The target, an ASCH domain-containing protein from Micrococcales: MQQVGFAEGYFDAVSVGTKATTVRWKENIAPGAARFVFGARSLRGRVESVTSHAAATLTAEQADAPPGTDMREFVEALRRNYYAEMPDDAVVEVVRFVVERDDENSG

The starting design, a 78-residue minibinder: NLLEKYKLSPKNSPEELYEIARKAYEEEGSLEVVREAFKYVIKMYEVHGSKDPDGPETLKLDYYMKKLLEMIVELENQ

A model of the two together, with the target as the first chain:
Amino acid sequence: MQQVGFAEGYFDAVSVGTKATTVRWKENIAPGAARFVFGARSLRGRVESVTSHAAATLTAEQADAPPGTDMREFVEALRRNYYAEMPDDAVVEVVRFVVERDDENSG
Amino acid sequence: NLLEKYKLSPKNSPEELYEIARKAYEEEGSLEVVREAFKYVIKMYEVHGSKDPDGPETLKLDYYMKKLLEMIVELENQ
Repeated sequence: MQQVGFAEGYFDAVSVGTKATTVRWKENIAPGAARFVFGARSLRGRVESVTSHAAATLTAEQADAPPGTDMREFVEALRRNYYAEMPDDAVVEVVRFVVERDDENSG
Repeated sequence: NLLEKYKLSPKNSPEELYEIARKAYEEEGSLEVVREAFKYVIKMYEVHGSKDPDGPETLKLDYYMKKLLEMIVELENQ
């Protein structure tokens, strides 16, 4: 089962379902069962879709960001924070996922 | 349209986004406006939070993100 890592601060938003999209580069994420990992905690769920987009033209709507979001700044933050070697012509993946919502989230 | 009445912008501060959402929550019970405000705040957190997880800007964004999420949960559990 693939693992998809998140910063610990996202746990509640992912658990409730208000964050259901993440933008990745070269992480080999595919549709199917997944474990979403937040430090010592995890949630079981499923990757519903993975769509590829040129980083240079990624839109706010494609990234599940609100209208008017500065998408150049967003992509630069991805590079700065996570993917120092991401080229200007990179293809990024928009990952859409769902989390199993039972109280014990046990496999 | 409540999103037109309670206009949100990426140029708003986290404090302004929260106050707009709080008004929409109290006046209309608007899950739509609160969710939209949350989208702005979580994007700000995604841009800034991982760079300096203990910085004052990150802590402020985390605070407002949690407050907005509480409203979302309350509205969804009615």

The binder's second helix lies across the site, reaching from the target's helical Tyr10 and Ala13, past the loop at Pro66, to another helix bearing Glu73 and Phe74. Its third helix meets the target around Val16.

All structures and binding outcomes here are computer predictions, not measurements. Each variant mutates the parent, the best design so far, which stays in place unless beaten.

## Lys43→Glu

The Lys43→Glu variant's affinity is estimated to be lower than the parent's. Lys43, in helix 2, rests against the target's Ala65, and the variant has no reliable pose. Glutamate may be repelled by the target's neighboring Asp64.

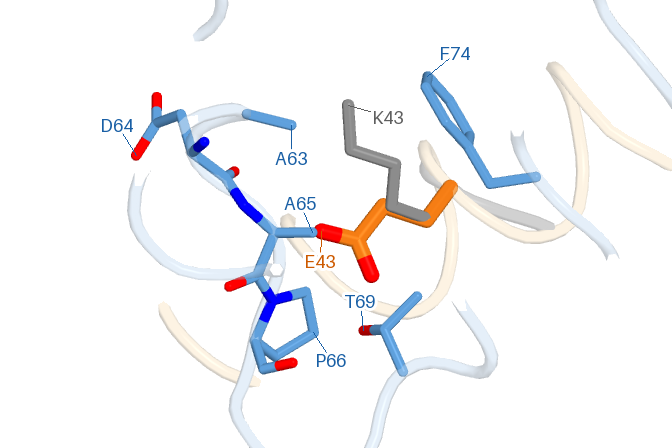
Lys43→Glu overlaid on the parent's pose near Asp64 and Ala65, with the old side chain gray, the new orange and target residues blue. The close-ups each come from a single predicted structure, whose polar contacts are dashed; the text counts only contacts that most of the models share.

## Phe38→Arg and Tyr45→His

Bottom line on Phe38→Arg with Tyr45→His: much poorer predicted binding. In helix 2, Phe38 covers the target's Ala13 and Thr18, and Tyr45 meets its Tyr10. More polar replacements could weaken either patch, but their effects can't be separated, and the pose becomes uncertain.

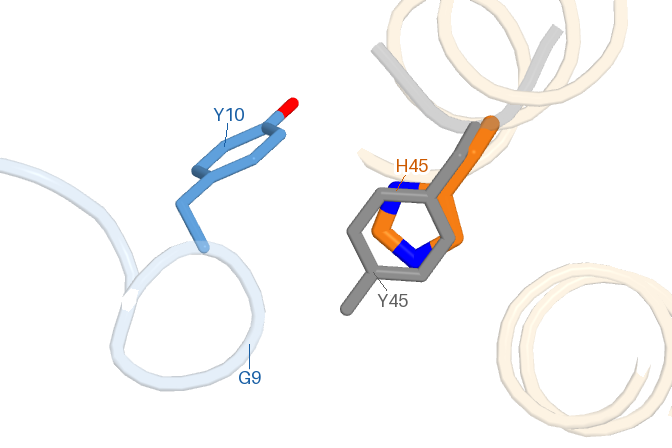
Tyr45→His overlaid on the parent's pose beside Gly9 and Tyr10.

## Tyr45→Glu

Computationally, the binder carrying Tyr45→Glu binds very unfavorably compared with the parent. No dependable pose emerges. The target's Tyr10 probably prefers the broad aromatic face of Tyr45 to a small charged group.

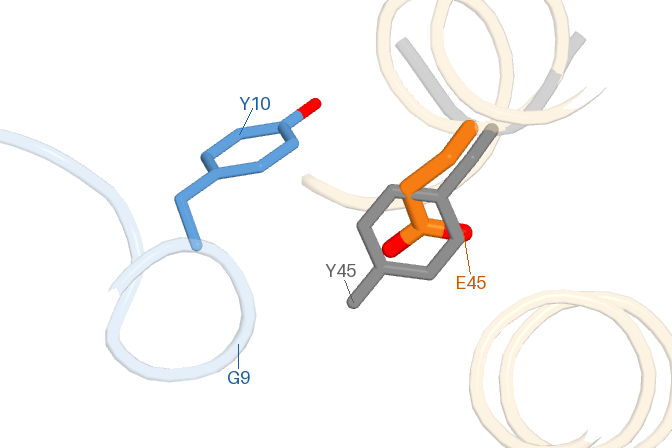
Tyr45→Glu with the target's Gly9 and Tyr10.

## Phe38→Tyr

Put simply, Phe38→Tyr is expected to make this binder stick less tightly. The only addition is a hydroxyl, yet the placement becomes unclear. The spot against the target's Ala13 and Thr18 may offer that group neither room nor a partner.

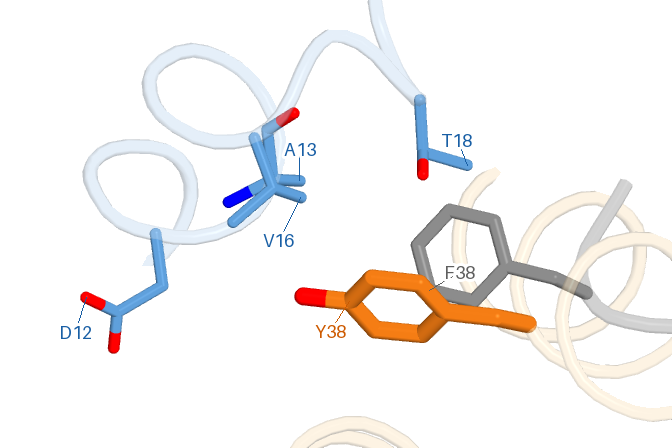
Phe38→Tyr with the target's Ala13, Val16 and Thr18.

## Tyr40→Leu

For Tyr40→Leu, the predicted verdict is a large loss. Tyr40, in helix 2, leans on the target's Pro66 and hydrogen-bonds to its Pro67 backbone. Leucine has neither ring nor hydroxyl, which may explain why the variant finds no clear pose.

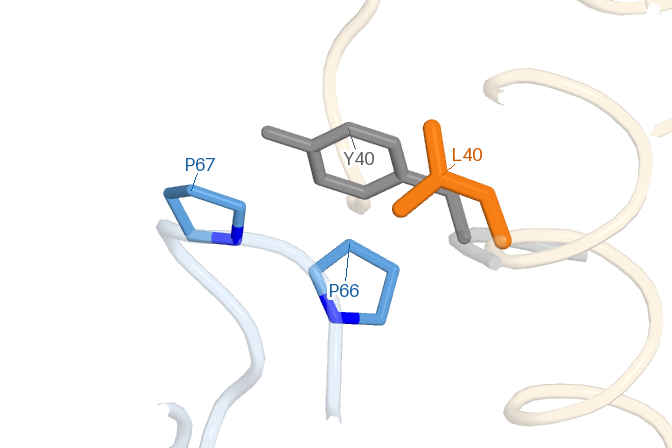
Tyr40→Leu with the target's Pro66 and Pro67.

## Val47→Ala

On Val47→Ala, the computed call is much worse. Late in helix 2, Val47 nestles among the target's Glu73, Phe74 and Ala77, while its backbone hydrogen-bonds to Asn81. The variant's pose is unresolved, but alanine probably underfills this space.

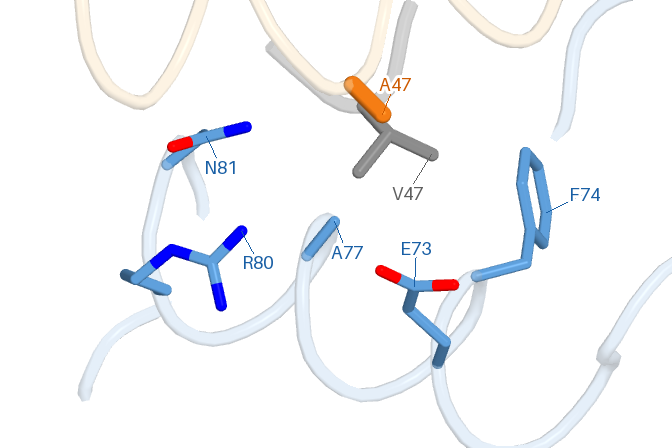
Val47→Ala overlaid on the parent's pose near Glu73, Phe74 and Ala77.

## Val47→Thr

The Val47→Thr variant's affinity is estimated to be far below the parent's, again without a trustworthy pose. Threonine keeps valine's shape but swaps a methyl for a hydroxyl. The space beside the target's Phe74 seems to need nonpolar character as well as bulk.

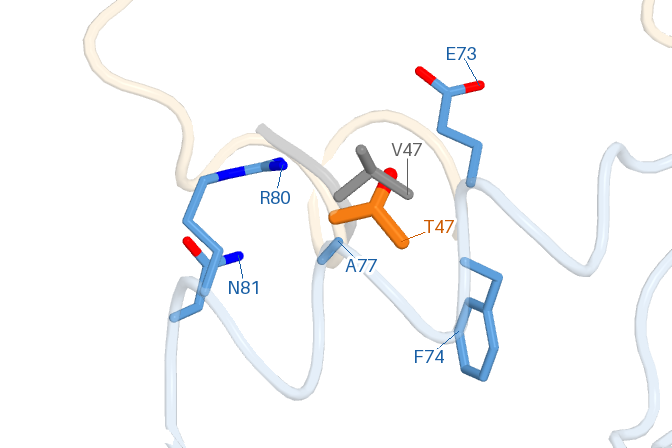
Val47→Thr overlaid on the parent's pose near Glu73, Phe74 and Ala77.

## Lys39→Leu

Bottom line on Lys39→Leu: sharply poorer modelled binding. Lys39, in helix 2, touches the target's Pro66 and forms a salt bridge with its Asp64. Leucine cannot pair with that charge, a plausible cost in this parent, though no firm pose confirms it.

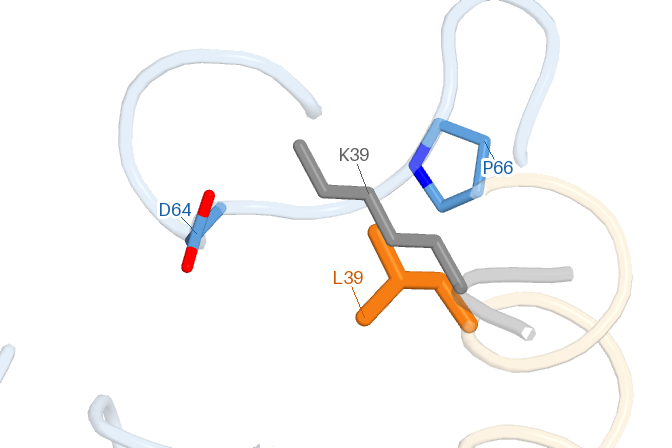
Lys39→Leu with the target's Asp64 and Pro66.

## Phe38→Tyr and Ile42→Val

Computationally, Phe38→Tyr with Ile42→Val compares very unfavorably with the parent. Ile42 sits one turn from Phe38, against the target's Tyr10 and Lys19. The variant can't be placed reliably, but it fares worse than Phe38→Tyr alone, suggesting that trimming Ile42 adds a penalty.

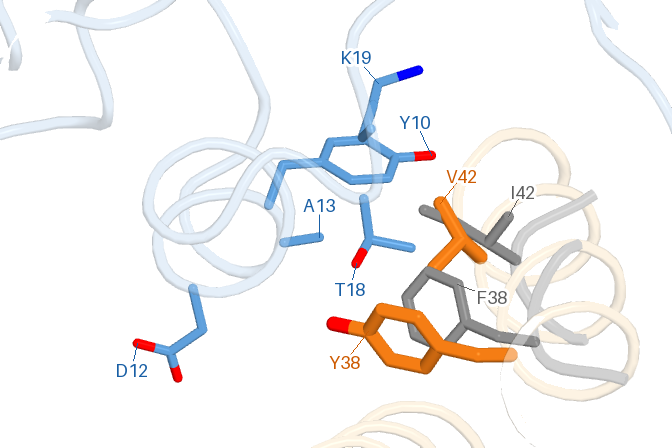
Ile42→Val and Phe38→Tyr with the target's Tyr10, Ala13, Thr18 and Lys19.

## Met65→Glu

Put simply, Met65→Glu is predicted to loosen binding greatly. Met65, in helix 3, only grazes the target's Gly9, and the variant's pose is uncertain, so contacts don't explain the drop. Perhaps a charge here disturbs the binder's own packing.

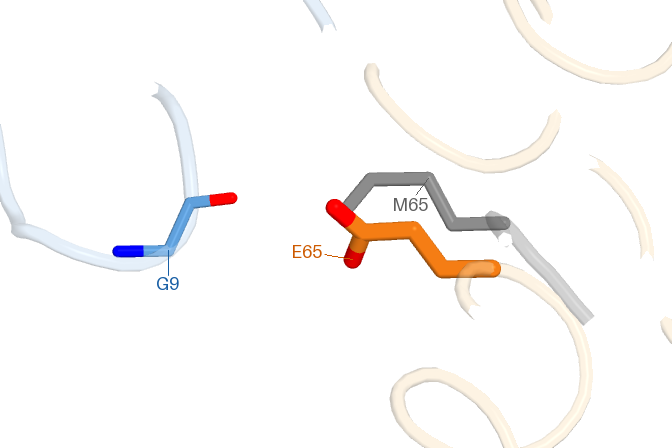
Met65→Glu with the target's Gly9.

## Lys51→Pro

The computed verdict on Lys51→Pro is a loss. Lys51, in the loop after helix 2, lies near the target's like-charged Arg80, so removing its charge might seem helpful. The pose instead becomes doubtful, possibly because proline constrains the loop's backbone.

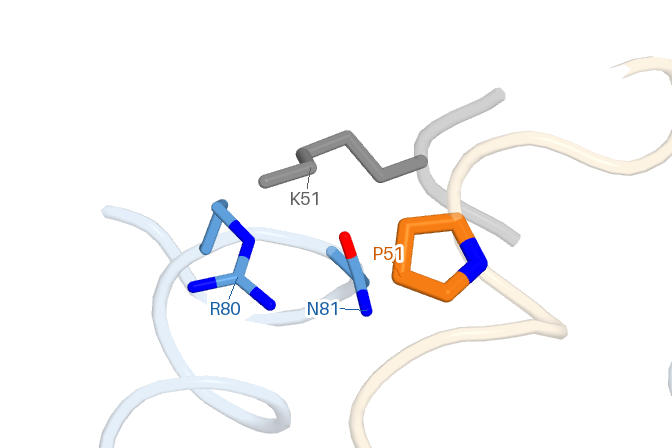
Lys51→Pro with the target's Arg80 and Asn81.

## Val47→Ile and His48→Tyr

For Val47→Ile with His48→Tyr, the predicted call is much better. Ile47 keeps valine's contacts with the target's Glu73, Phe74 and Ala77, while its backbone hydrogen bond shifts from Asn81 to Arg80. His48 scarcely reached the target's Glu73, but the longer Tyr48 lies against it and forms a hydrogen bond.

Other contacts shift too, and Tyr40 loses its bond to the target's Pro67. Either mutation could be behind the gain, and both carry forward in the new parent.

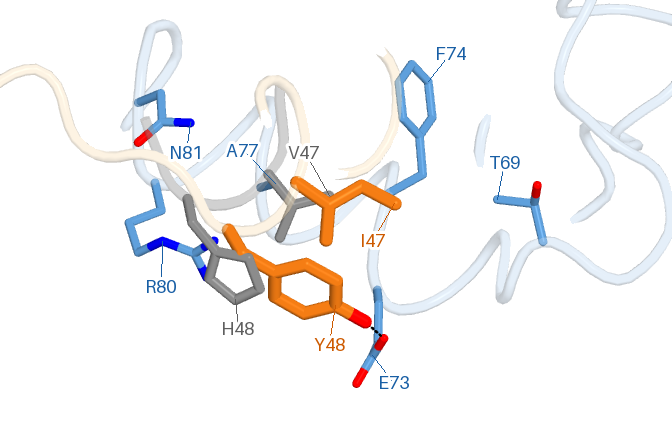
Val47→Ile and His48→Tyr with the target's Glu73, Phe74, Ala77 and Arg80.

## Lys43→Glu in the new parent

This Lys43→Glu variant's affinity is estimated to be much lower than the parent's. Lys43 now spans the target's Ala65, Pro66 and Phe74, and glutamate keeps only the last two. Both tests suggest that this spot favors lysine's longer reach, its positive charge, or both.

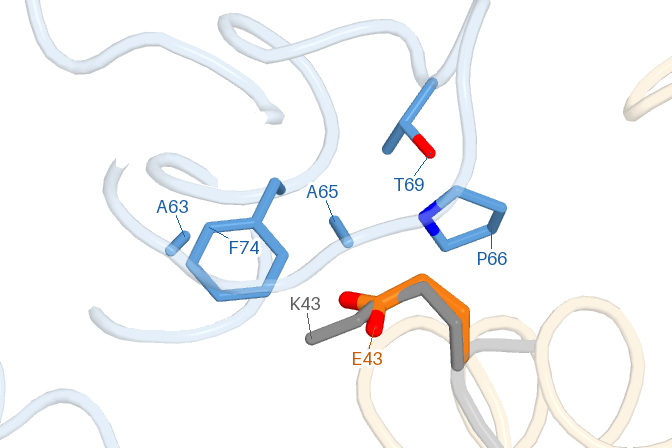
Lys43→Glu with the target's Ala65, Pro66 and Phe74.

## Ser50→Glu

Bottom line on Ser50→Glu: improved predicted binding. In this parent, the loop residue Ser50 has no lasting hold on the target. Glutamate reaches the target's Tyr10 and Tyr82, touching and hydrogen-bonding to both, probably because a carboxylate pairs well with tyrosine hydroxyls. This variant becomes the parent.

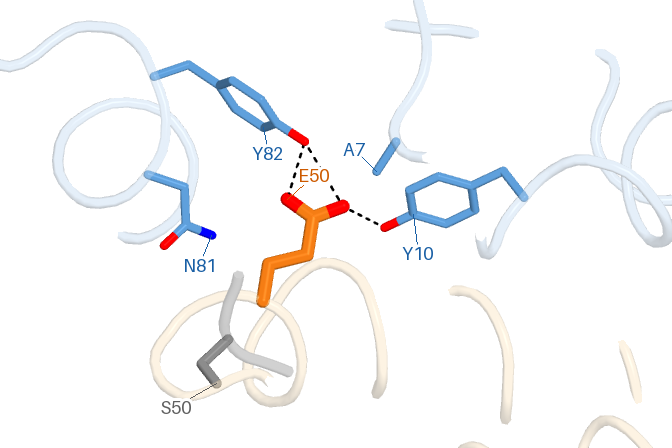
Ser50→Glu with the target's Tyr10 and Tyr82.

## Leu69→Ala

Computationally, the binder carrying Leu69→Ala binds favorably compared with the parent, and it takes over. Like leucine, Ala69 in helix 3 touches the target's Asp12 and Val16. Elsewhere, Arg35 gains hydrogen bonds to the target's Val16 backbone and Thr18, and Glu46 reaches its Phe74, although Lys39 loses its salt bridge. The smaller side chain may let the binder settle into a better fit.

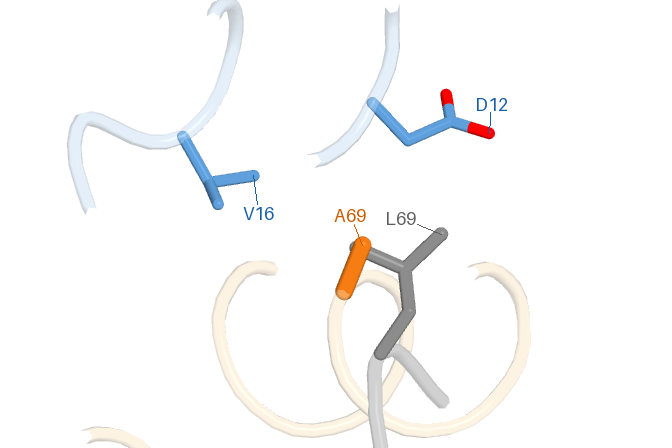
Leu69→Ala with the target's Asp12 and Val16.

## Ile47→Val

Put simply, Ile47→Val is expected to leave the binder sticking about as before. Valine keeps the contacts with the target's Glu73, Phe74 and Arg80 and adds Ala77. Either branched hydrophobic residue seems to serve, hinting that Tyr48 drove the earlier paired gain. The parent keeps Ile47.

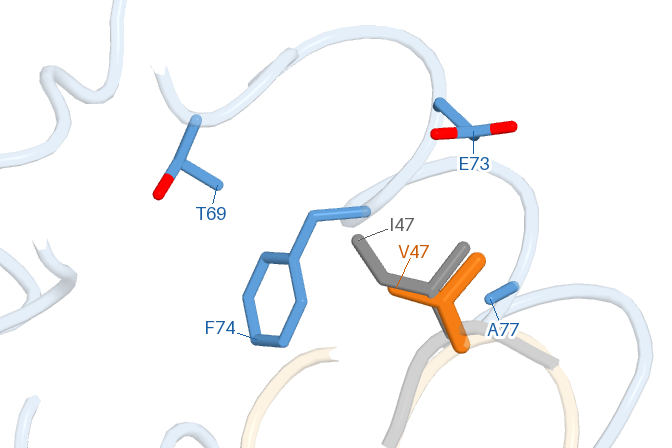
Ile47→Val with the target's Glu73, Phe74 and Ala77.

## Ile47→Val and Pro53→Gly

The modelled verdict on Ile47→Val with Pro53→Gly is a loss. Val47 retains isoleucine's contacts, and loop position 53 has no stable target contact either way. However, Glu50 loses its hydrogen bonds to the target's Tyr10 and Tyr82. Since Ile47→Val alone is neutral, glycine is the likely cause, perhaps by loosening the loop that positions Glu50.

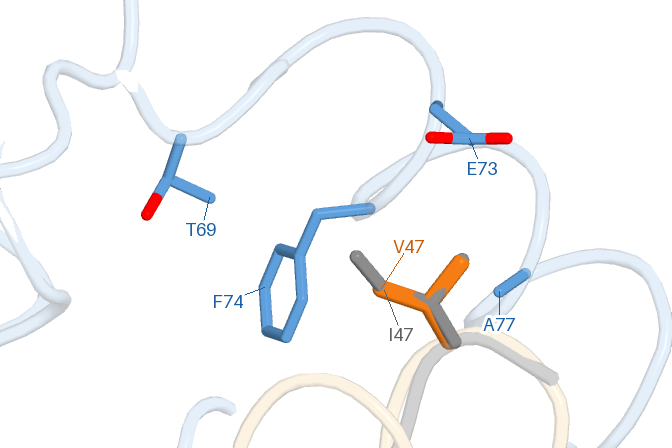
Ile47→Val with the target's Thr69, Glu73, Phe74 and Ala77.

## Tyr40→Leu and Met65→Gln

For Tyr40→Leu with Met65→Gln, the computed call is far worse, with no credible pose. In the parent, Tyr40 rests on the target's Pro66, and Met65 brushes its Gly9, Tyr10 and Ala13. Tyr40→Leu was already costly alone, so glutamine's share is unknown.

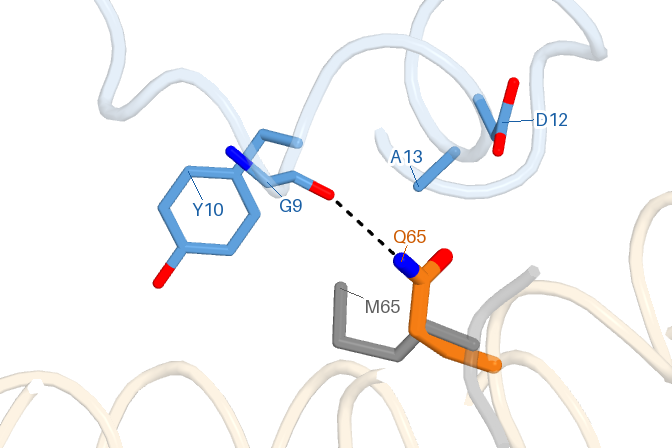
Met65→Gln with the target's Gly9, Tyr10 and Ala13.

## Arg35→Leu

The Arg35→Leu variant's affinity is estimated to be far lower than the parent's, and its pose is uncertain. Leucine cannot replace the hydrogen bonds from Arg35, in helix 2, to the target's Val16 backbone and Thr18. These apparently outweigh any repulsion from the target's nearby Arg101.

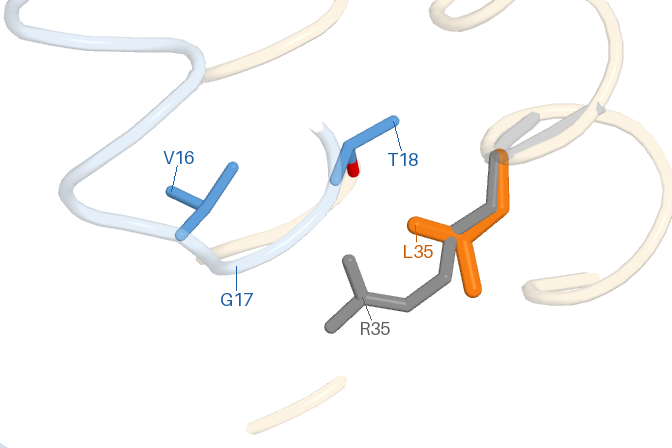
Arg35→Leu overlaid on the parent's pose near Val16, Gly17 and Thr18.

## What this target wants

The best design combines Val47→Ile, His48→Tyr, Ser50→Glu and Leu69→Ala, and is predicted to bind far better than the start, with a confident interface.

Its sequence: NLLEKYKLSPKNSPEELYEIARKAYEEEGSLEVVREAFKYVIKMYEIYGEKDPDGPETLKLDYYMKKLAEMIVELENQ

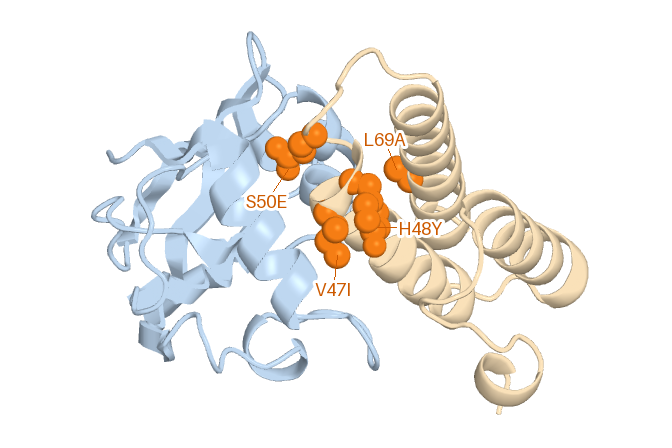
The final complex, with the target pale blue, the binder pale orange and the mutated side chains as orange spheres.

The predictions favor a binder whose second helix carries the packing: Phe38 against the target's Ala13 and Thr18, Ile42 beside it, aromatic rings at 40 and 45 against the target's Pro66 and Tyr10, and valine or isoleucine at 47 against its Phe74.

Around that core, they favor long polar side chains that reach partners on the target: Arg35 to Val16 and Thr18, Lys43 along the Pro66 loop, Glu50 to Tyr10 and Tyr82, and probably Tyr48 to Glu73. At binder position 69, alanine is preferred to leucine.

They disfavor added hydroxyls at binder positions 38 and 47, alanine at 47, glutamate at 43, 45 or 65, and leucine at 35, 39 or 40. The loop supporting Glu50 also appears sensitive, so proline at 51 and glycine at 53 look best avoided.